# Antibody substitutions on the helical face of a RelE/ParE toxin

The binder, an antibody Fv, covers a mostly helical surface of a type II toxin-antitoxin system RelE/ParE family toxin from Campylobacterales. This surface runs from basic side chains, past glutamines, to an acidic patch. Every structure and binding outcome here comes from computer prediction, with nothing measured.

Target: MYRLEIADYAKSIIAKQNPKNQRLLQSKLDDLEQGNFSGDKALKGRHKGKFRKRAGDFRIIYLKSEEVLLVCVIHIGHRKDIYKD

Starting design: VH: DVQLQESGPSLVKPSQTLSLTCSVTGDSVKYKIWSWIRKFPGNRLEYMGYVFMSGGLDYNPSLKSRISITRDTSKNQYYLDLNSVTTEDTATYYCANLDRSYWGQGTLVTVSA VL: DIVLTQSPATLSVTPGNSVSLSCRASQSVDNELHWYQQKSHESPRLLIKYAKTLMSGIPSRFSGSGSGTDFTLSINSVETEDFGMYFCQQLDGDVITFGGGTKLEIK

Here is the predicted structure of the unmutated complex.
Amino acid sequence: MYRLEIADYAKSIIAKQNPKNQRLLQSKLDDLEQGNFSGDKALKGRHKGKFRKRAGDFRIIYLKSEEVLLVCVIHIGHRKDIYKD
Amino acid sequence: DVQLQESGPSLVKPSQTLSLTCSVTGDSVKYKIWSWIRKFPGNRLEYMGYVFMSGGLDYNPSLKSRISITRDTSKNQYYLDLNSVTTEDTATYYCANLDRSYWGQGTLVTVSA
Amino acid sequence: DIVLTQSPATLSVTPGNSVSLSCRASQSVDNELHWYQQKSHESPRLLIKYAKTLMSGIPSRFSGSGSGTDFTLSINSVETEDFGMYFCQQLDGDVITFGGGTKLEIK
Repeated sequence: MYRLEIADYAKSIIAKQNPKNQRLLQSKLDDLEQGNFSGDKALKGRHKGKFRKRAGDFRIIYLKSEEVLLVCVIHIGHRKDIYKD
Repeated sequence: DVQLQESGPSLVKPSQTLSLTCSVTGDSVKYKIWSWIRKFPGNRLEYMGYVFMSGGLDYNPSLKSRISITRDTSKNQYYLDLNSVTTEDTATYYCANLDRSYWGQGTLVTVSA
Repeated sequence: DIVLTQSPATLSVTPGNSVSLSCRASQSVDNELHWYQQKSHESPRLLIKYAKTLMSGIPSRFSGSGSGTDFTLSINSVETEDFGMYFCQQLDGDVITFGGGTKLEIK
């Protein structure tokens, strides 16, 4: 349903994970493509306009436009490190 | 709708390489996880391996260096090569996306002299 | 690898009766266990994901229960179209594995 675009850095983070975590992360990306945003959090402050999806110990940071049915995944990181960039 | 279709030979001789193609329509091979699974006579299912979005691979250790999974994103296909087959490799082979529960209809491959 | 043991291997039942199929894991898989049905000459069909979640389009006579190592697929009032193979599958380990299957057949 949504077009999914994934930043190269985020793809590289996925590729470095063990098989179980790659499956988990890619399953959550599939949820975004299907328009499933349930449980996701809108970010505030310097990250206003971004959203966060949980994937186990990881967080997927994305932008979404309902007008053009587009999700842009801009960052993936471990929950303790995700906001340092 | 997403459709998966296996194609390749139904008969392979021992010691040869079994080569199969999965053609995917309705979704991109590049952006999801795609797997090969086989069912032996007697209904035992075995997970063979998969290719990730990155092009990275994971194989069932029982298939070691005999297995190769590749993809061609321009043709929206992915492939299975199984080297040095024996009669014990006779099975129905499925391509699948397990996250969406997409399965091909399966293709029976018999290994026989 | 996580070994999934299904029992019984074969279950004979008269339509209208209820049955329970067992799947036991060699170590905890939390709730990351799925149930599939496969009829003769067909591809596997996902019935239950995450131990208990019934998939859309699957009749409500199917239900799943359990967590950790012991899981059950229940079919209330078996119908003639329910005969076939049933497999459990776990996703918690590094390697995805399947159970050996239970054949549900007419008595």

Numbering is sequential along each chain. Binder residues are marked HC (heavy chain) or LC (light chain); unmarked residues belong to the target.

At the start, CDR-H2 lies against Pro19, Gln22 and Gln26, while CDR-L3 holds Lys20 and Arg23. HC Lys32 and HC Arg100 form salt bridges with Asp30 and Glu33. Each step modifies the working design, meaning the best one so far.

## 1. HC D58F

When HC D58F is modeled, the complex is greatly stabilized, and this becomes the working design. Both the old and new CDR-H2 side chains rest against Pro19, but an aromatic face probably suits proline's nonpolar ring better than a carboxylate does. LC Asp94 now reaches Pro19 too, while HC Tyr50 settles against Gln22 and HC Lys32 against Gln26.

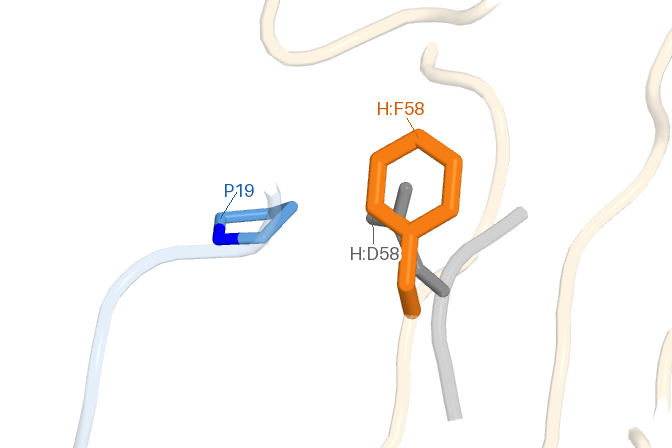
HC D58F beside Pro19, with the old side chain gray, the new one orange and target residues blue. The close-ups each come from a single predicted structure, whose polar contacts are dashed; a bond that most other predictions lack is treated as absent in the text.

## 2. HC Y50S, F52I and R100G

The predicted effect of HC Y50S, F52I and R100G is strongly unfavorable. The model cannot place this variant reliably. The substitutions remove the HC Tyr50 hydrogen bond to Gln22, the HC Phe52 ring against Ile14, Gln22 and Gln26, and the HC Arg100 salt bridge to Glu33. Any of these losses could matter.

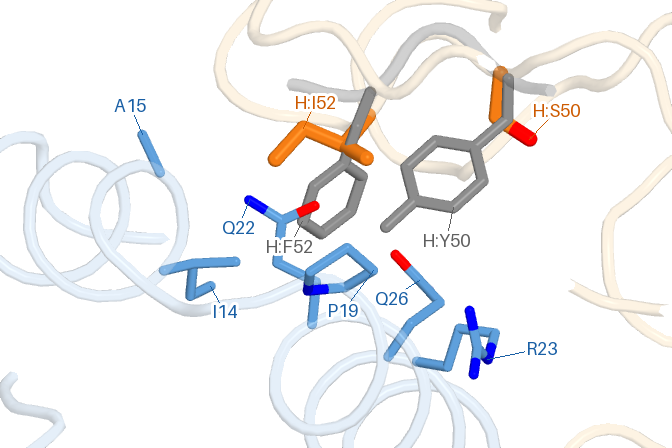
HC F52I and Y50S with Ile14, Ala15, Pro19, Gln22, Arg23 and Gln26.

## 3. HC F52K and LC L91Y

According to the model, HC F52K with LC L91Y likely diminishes binding severely. No dependable arrangement emerges. Lysine puts a charge where a ring covered Ile14, and tyrosine may crowd the place where the LC Leu91 backbone bonds to Arg23.

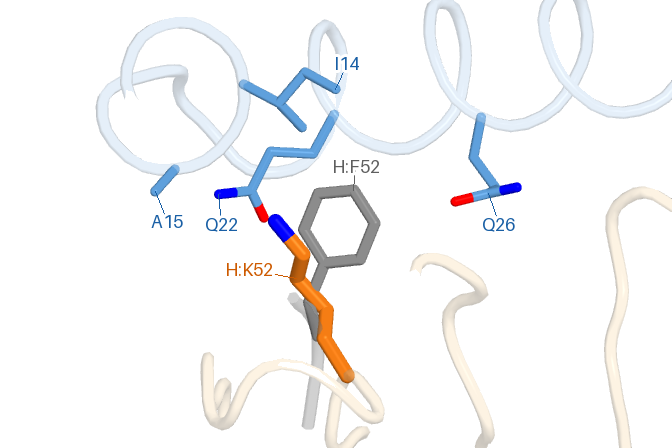
HC F52K with Ile14, Ala15, Gln22 and Gln26.

## 4. HC Y31D, F58Y and R100L

The binder with HC Y31D, F58Y and R100L is predicted to fall far short of the working design. Its placement is uncertain. It gives up the HC Tyr31 ring against Lys11, adds a hydroxyl near Pro19, and removes the charge with which HC Arg100 paired with Glu33. As in step 2, losing that arginine is a suspect, but it is not isolated.

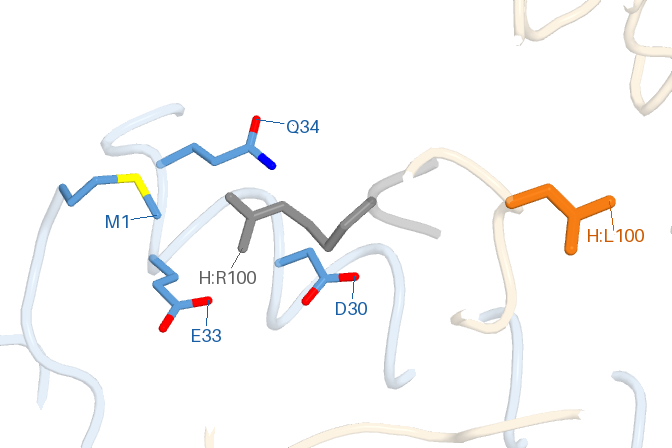
HC R100L, laid onto the earlier design's pose, with Met1, Asp30, Glu33 and Gln34.

## 5. HC D99N and LC G93S

Relative to the working design, HC D99N with LC G93S strengthens the predicted association, and both are carried forward. In CDR-H3, HC Asp99 sat close to the like-charged Asp30. Asparagine is similar in shape but neutral, and it hydrogen-bonds to the Arg23 backbone. LC Ser93 keeps glycine's backbone bond to Arg23. Relief of repulsion is a plausible explanation, though the serine may contribute.

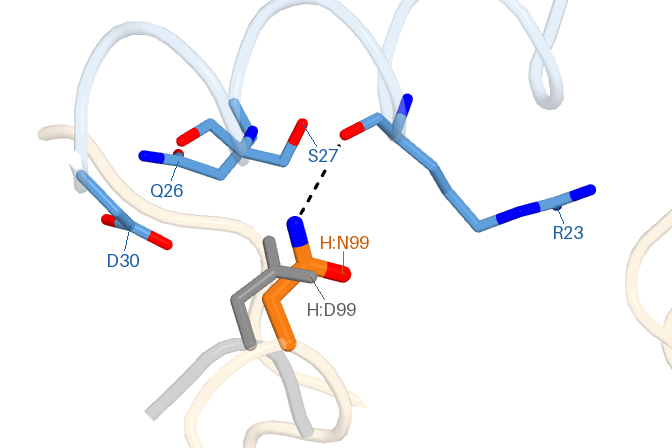
HC D99N with Arg23, Gln26, Ser27 and Asp30.

## 6. HC F52I, HC N99R and LC L91G

With HC F52I, HC N99R and LC L91G installed, the design is expected to be an inferior binder. HC Ile52 keeps Gln22 but loses Ile14. HC Arg99 trades the bond to the Arg23 backbone for a salt bridge with Asp30, which HC Arg100 stops touching. LC Gly91 retains its backbone bond to Arg23. A new salt bridge does not guarantee a net gain.

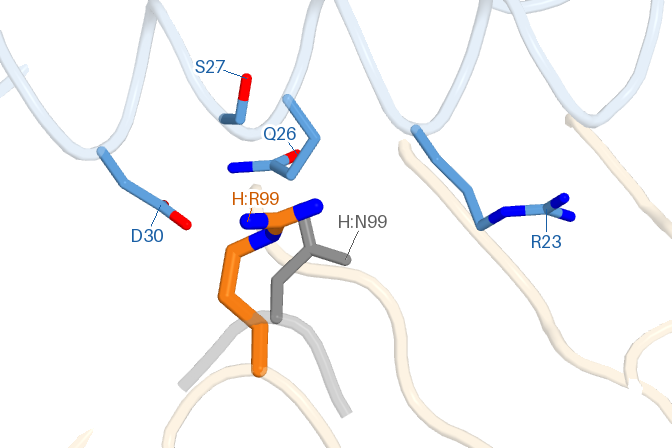
HC N99R with Arg23, Gln26, Ser27 and Asp30.

## 7. HC S54L, LC L91G and LC D94F

Modeling HC S54L, LC L91G and LC D94F leaves the complex about as stable, so the working design stays. HC Leu54 adds Ala15 to its contact with Lys11. LC Phe94 spreads over Asn18, Pro19 and Lys20 but loses aspartate's hydrogen bond to the Lys20 backbone, so gains and losses may cancel. LC L91G is tolerated here, suggesting that the HC substitutions caused the decline in step 6.

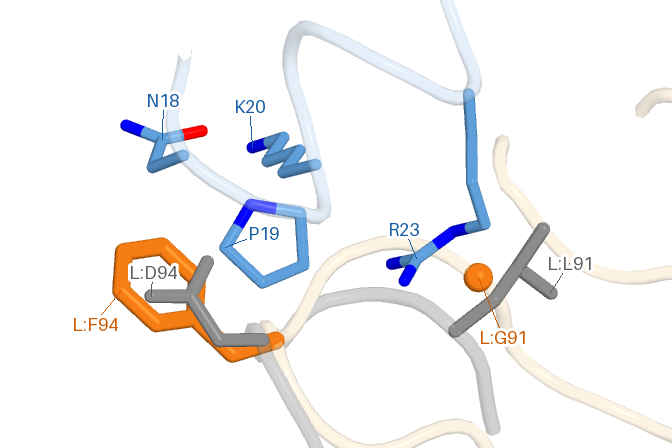
LC D94F and L91G with Asn18, Pro19, Lys20 and Arg23.

## 8. LC S93Y

For LC S93Y, the computed verdict is neutral, and serine stays. Glycine, serine and tyrosine all bond to Arg23 through the backbone here, which probably explains the indifference to side-chain size.

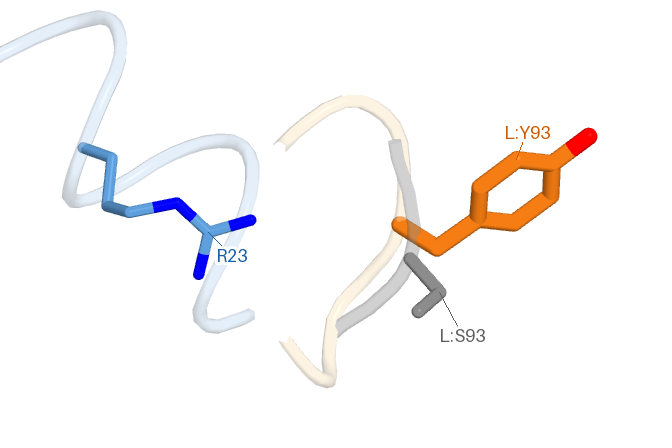
LC S93Y with Arg23.

## 9. HC Y31Q and Y50R

The model suggests that HC Y31Q with Y50R greatly diminishes binding. It finds no trustworthy fit. HC Tyr31 lay against Lys11, while HC Tyr50 touched Pro19 and hydrogen-bonded to Gln22. Both rings are gone, and the arginine may be repelled by nearby Arg23.

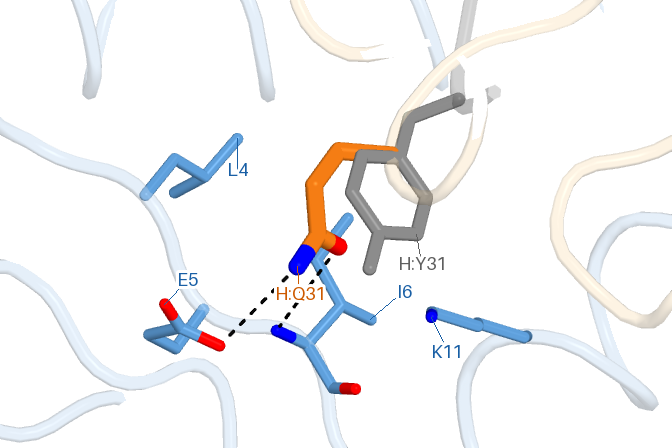
HC Y31Q with Leu4, Glu5, Ile6 and Lys11.

## 10. HC S54V

The binder with HC S54V roughly matches the working design in predicted binding and is set aside. Valine gives up serine's contact with Lys11 and only grazes Ala15. Elsewhere, HC Tyr31 reaches Leu4 and Ile6 and HC Lys32 pairs with Asp30, but HC Asn99 loses its bond to Arg23. Contacts can shift without a net benefit.

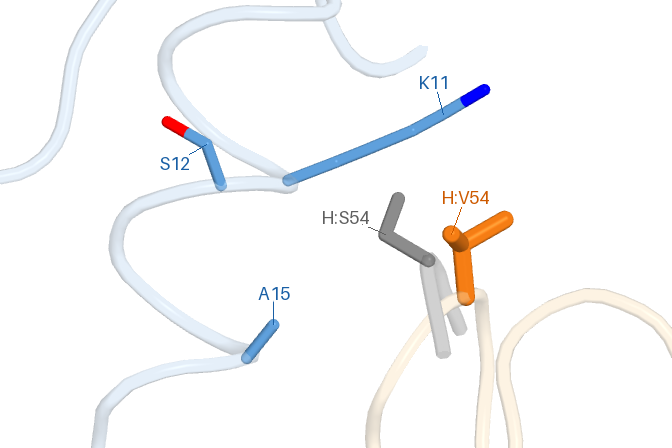
HC S54V with Lys11, Ser12 and Ala15.

## 11. HC S54W, LC D92E and LC D94V

Together, HC S54W, LC D92E and LC D94V weaken the predicted association. HC Trp54 still touches Lys11, and LC Glu92 preserves the salt bridge to Lys20, but HC Met53 loses Ile14. LC Val94 drops the bond to the Lys20 backbone without the broader coverage phenylalanine offered in step 7, which may explain part of the decline.

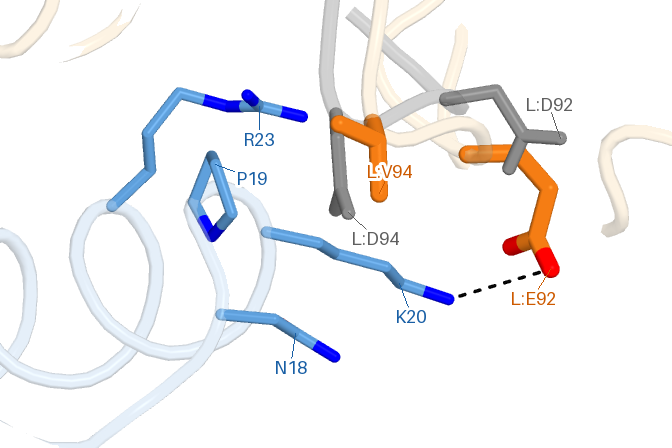
LC D94V and D92E with Asn18, Pro19, Lys20 and Arg23.

## 12. HC Y31F

With HC Y31F in place, the model expects an equivalent binder, and tyrosine is retained. Either ring lies against Lys11, so the hydroxyl appears dispensable. HC Met53 loses Ile14 here too, without evident cost.

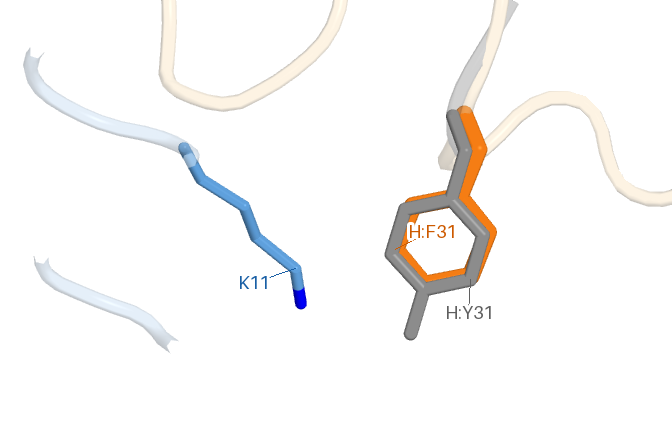
HC Y31F with Lys11.

## 13. HC F52G and N99E

When HC F52G and N99E are modeled, the complex is destabilized. Glycine leaves no lasting contact where the ring met Ile14 and Gln22. Glutamate loses the bond to the Arg23 backbone and returns a negative charge to the vicinity of Asp30. Either change could be responsible.

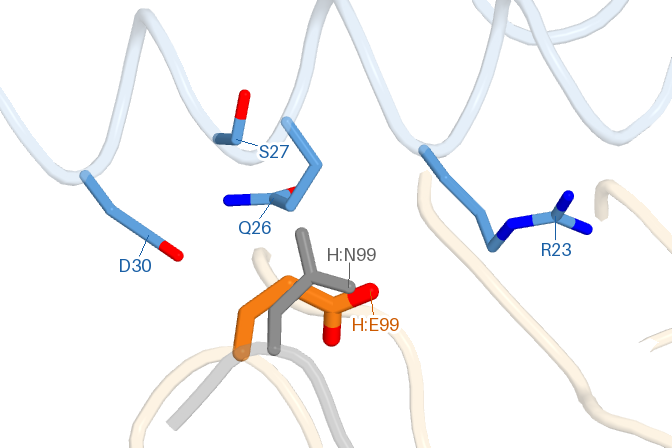
HC N99E with Arg23, Gln26, Ser27 and Asp30.

## 14. HC F52Y, M53I and G56N

The prediction for HC F52Y, M53I and G56N is favorable, and all three enter the working design. HC Tyr52 keeps the ring against Ile14 and Gln22 and adds a hydrogen bond to Gln26. HC Ile53 retains Lys11 and Ile14 but releases Ile6. Where glycine only brushed Ala15, HC Asn56 bonds to that residue's backbone and to Gln22. Adding polar partners while keeping nonpolar coverage probably helps, though the credit cannot be divided.

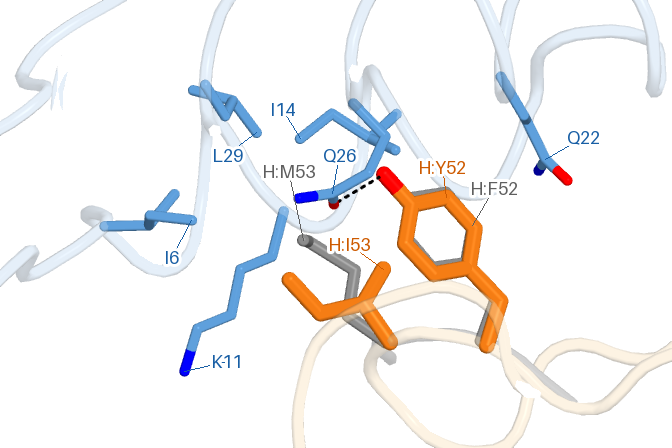
HC F52Y and M53I with Ile6, Lys11, Ile14, Gln22, Gln26 and Leu29.

## 15. HC K32R, Y50Q and Y52D

Judging from the model, HC K32R, Y50Q and Y52D likely diminish binding sharply. HC Arg32 pairs with Asp30 as well as Glu33, and both HC Gln50 and HC Asp52 hydrogen-bond to Gln22. However, position 50 loses Pro19 and position 52 loses Ile14 and Gln26. HC Ile53 also leaves Lys11 and Ile14, and HC Asn56 loses Gln22. The new polar contacts apparently cannot replace what the rings provided.

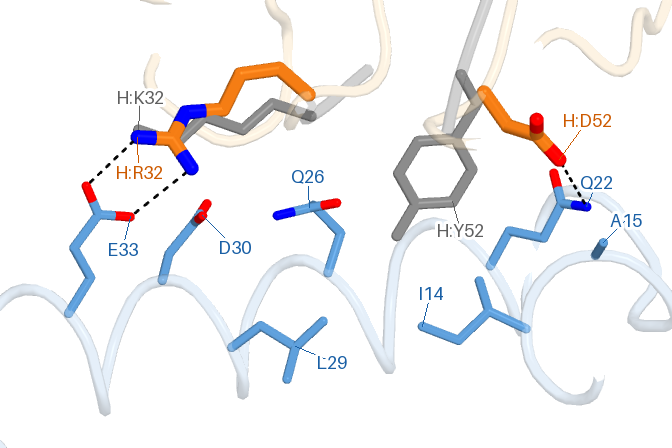
HC Y52D and K32R with Ile14, Ala15, Gln22, Gln26, Leu29, Asp30 and Glu33.

## The resulting design

The step 14 design is the best overall, with a confidently modeled interface and far better predicted binding than the start. It carries HC F52Y, M53I, G56N, D58F and D99N, plus LC G93S.

Final design: VH: DVQLQESGPSLVKPSQTLSLTCSVTGDSVKYKIWSWIRKFPGNRLEYMGYVYISGNLFYNPSLKSRISITRDTSKNQYYLDLNSVTTEDTATYYCANLNRSYWGQGTLVTVSA VL: DIVLTQSPATLSVTPGNSVSLSCRASQSVDNELHWYQQKSHESPRLLIKYAKTLMSGIPSRFSGSGSGTDFTLSINSVETEDFGMYFCQQLDSDVITFGGGTKLEIK

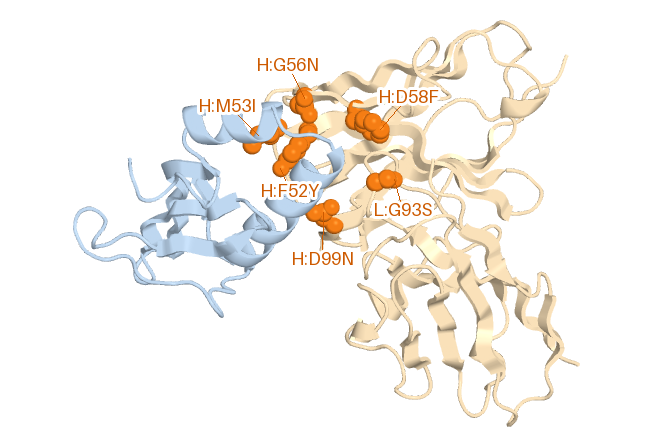
The final complex, with the target pale blue, the binder pale orange and side chains that differ from the start as orange spheres.

## What this target wants

The predictions favor an aromatic CDR-H2 over Ile14, Pro19, Gln22 and Gln26. Phenylalanine at HC 58 has the clearest support, because it was introduced alone. Tyrosines at HC 50 and 52 combine packing with hydrogen bonds, assisted by a nonpolar HC 53 and an amide at HC 56.

At the acidic patch, the favored arrangement is positive charge at HC 32 and 100, with neutral asparagine at HC 99. CDR-L3 should keep LC Asp92 against Lys20 and its backbone bonds to Arg23. There is some latitude at HC 54 and LC 93, and either tyrosine or phenylalanine serves at HC 31.

The predictions argue against removing the rings at HC 50 or 52, charging HC 99, or losing HC Arg100, although those warnings all rest on combined substitutions.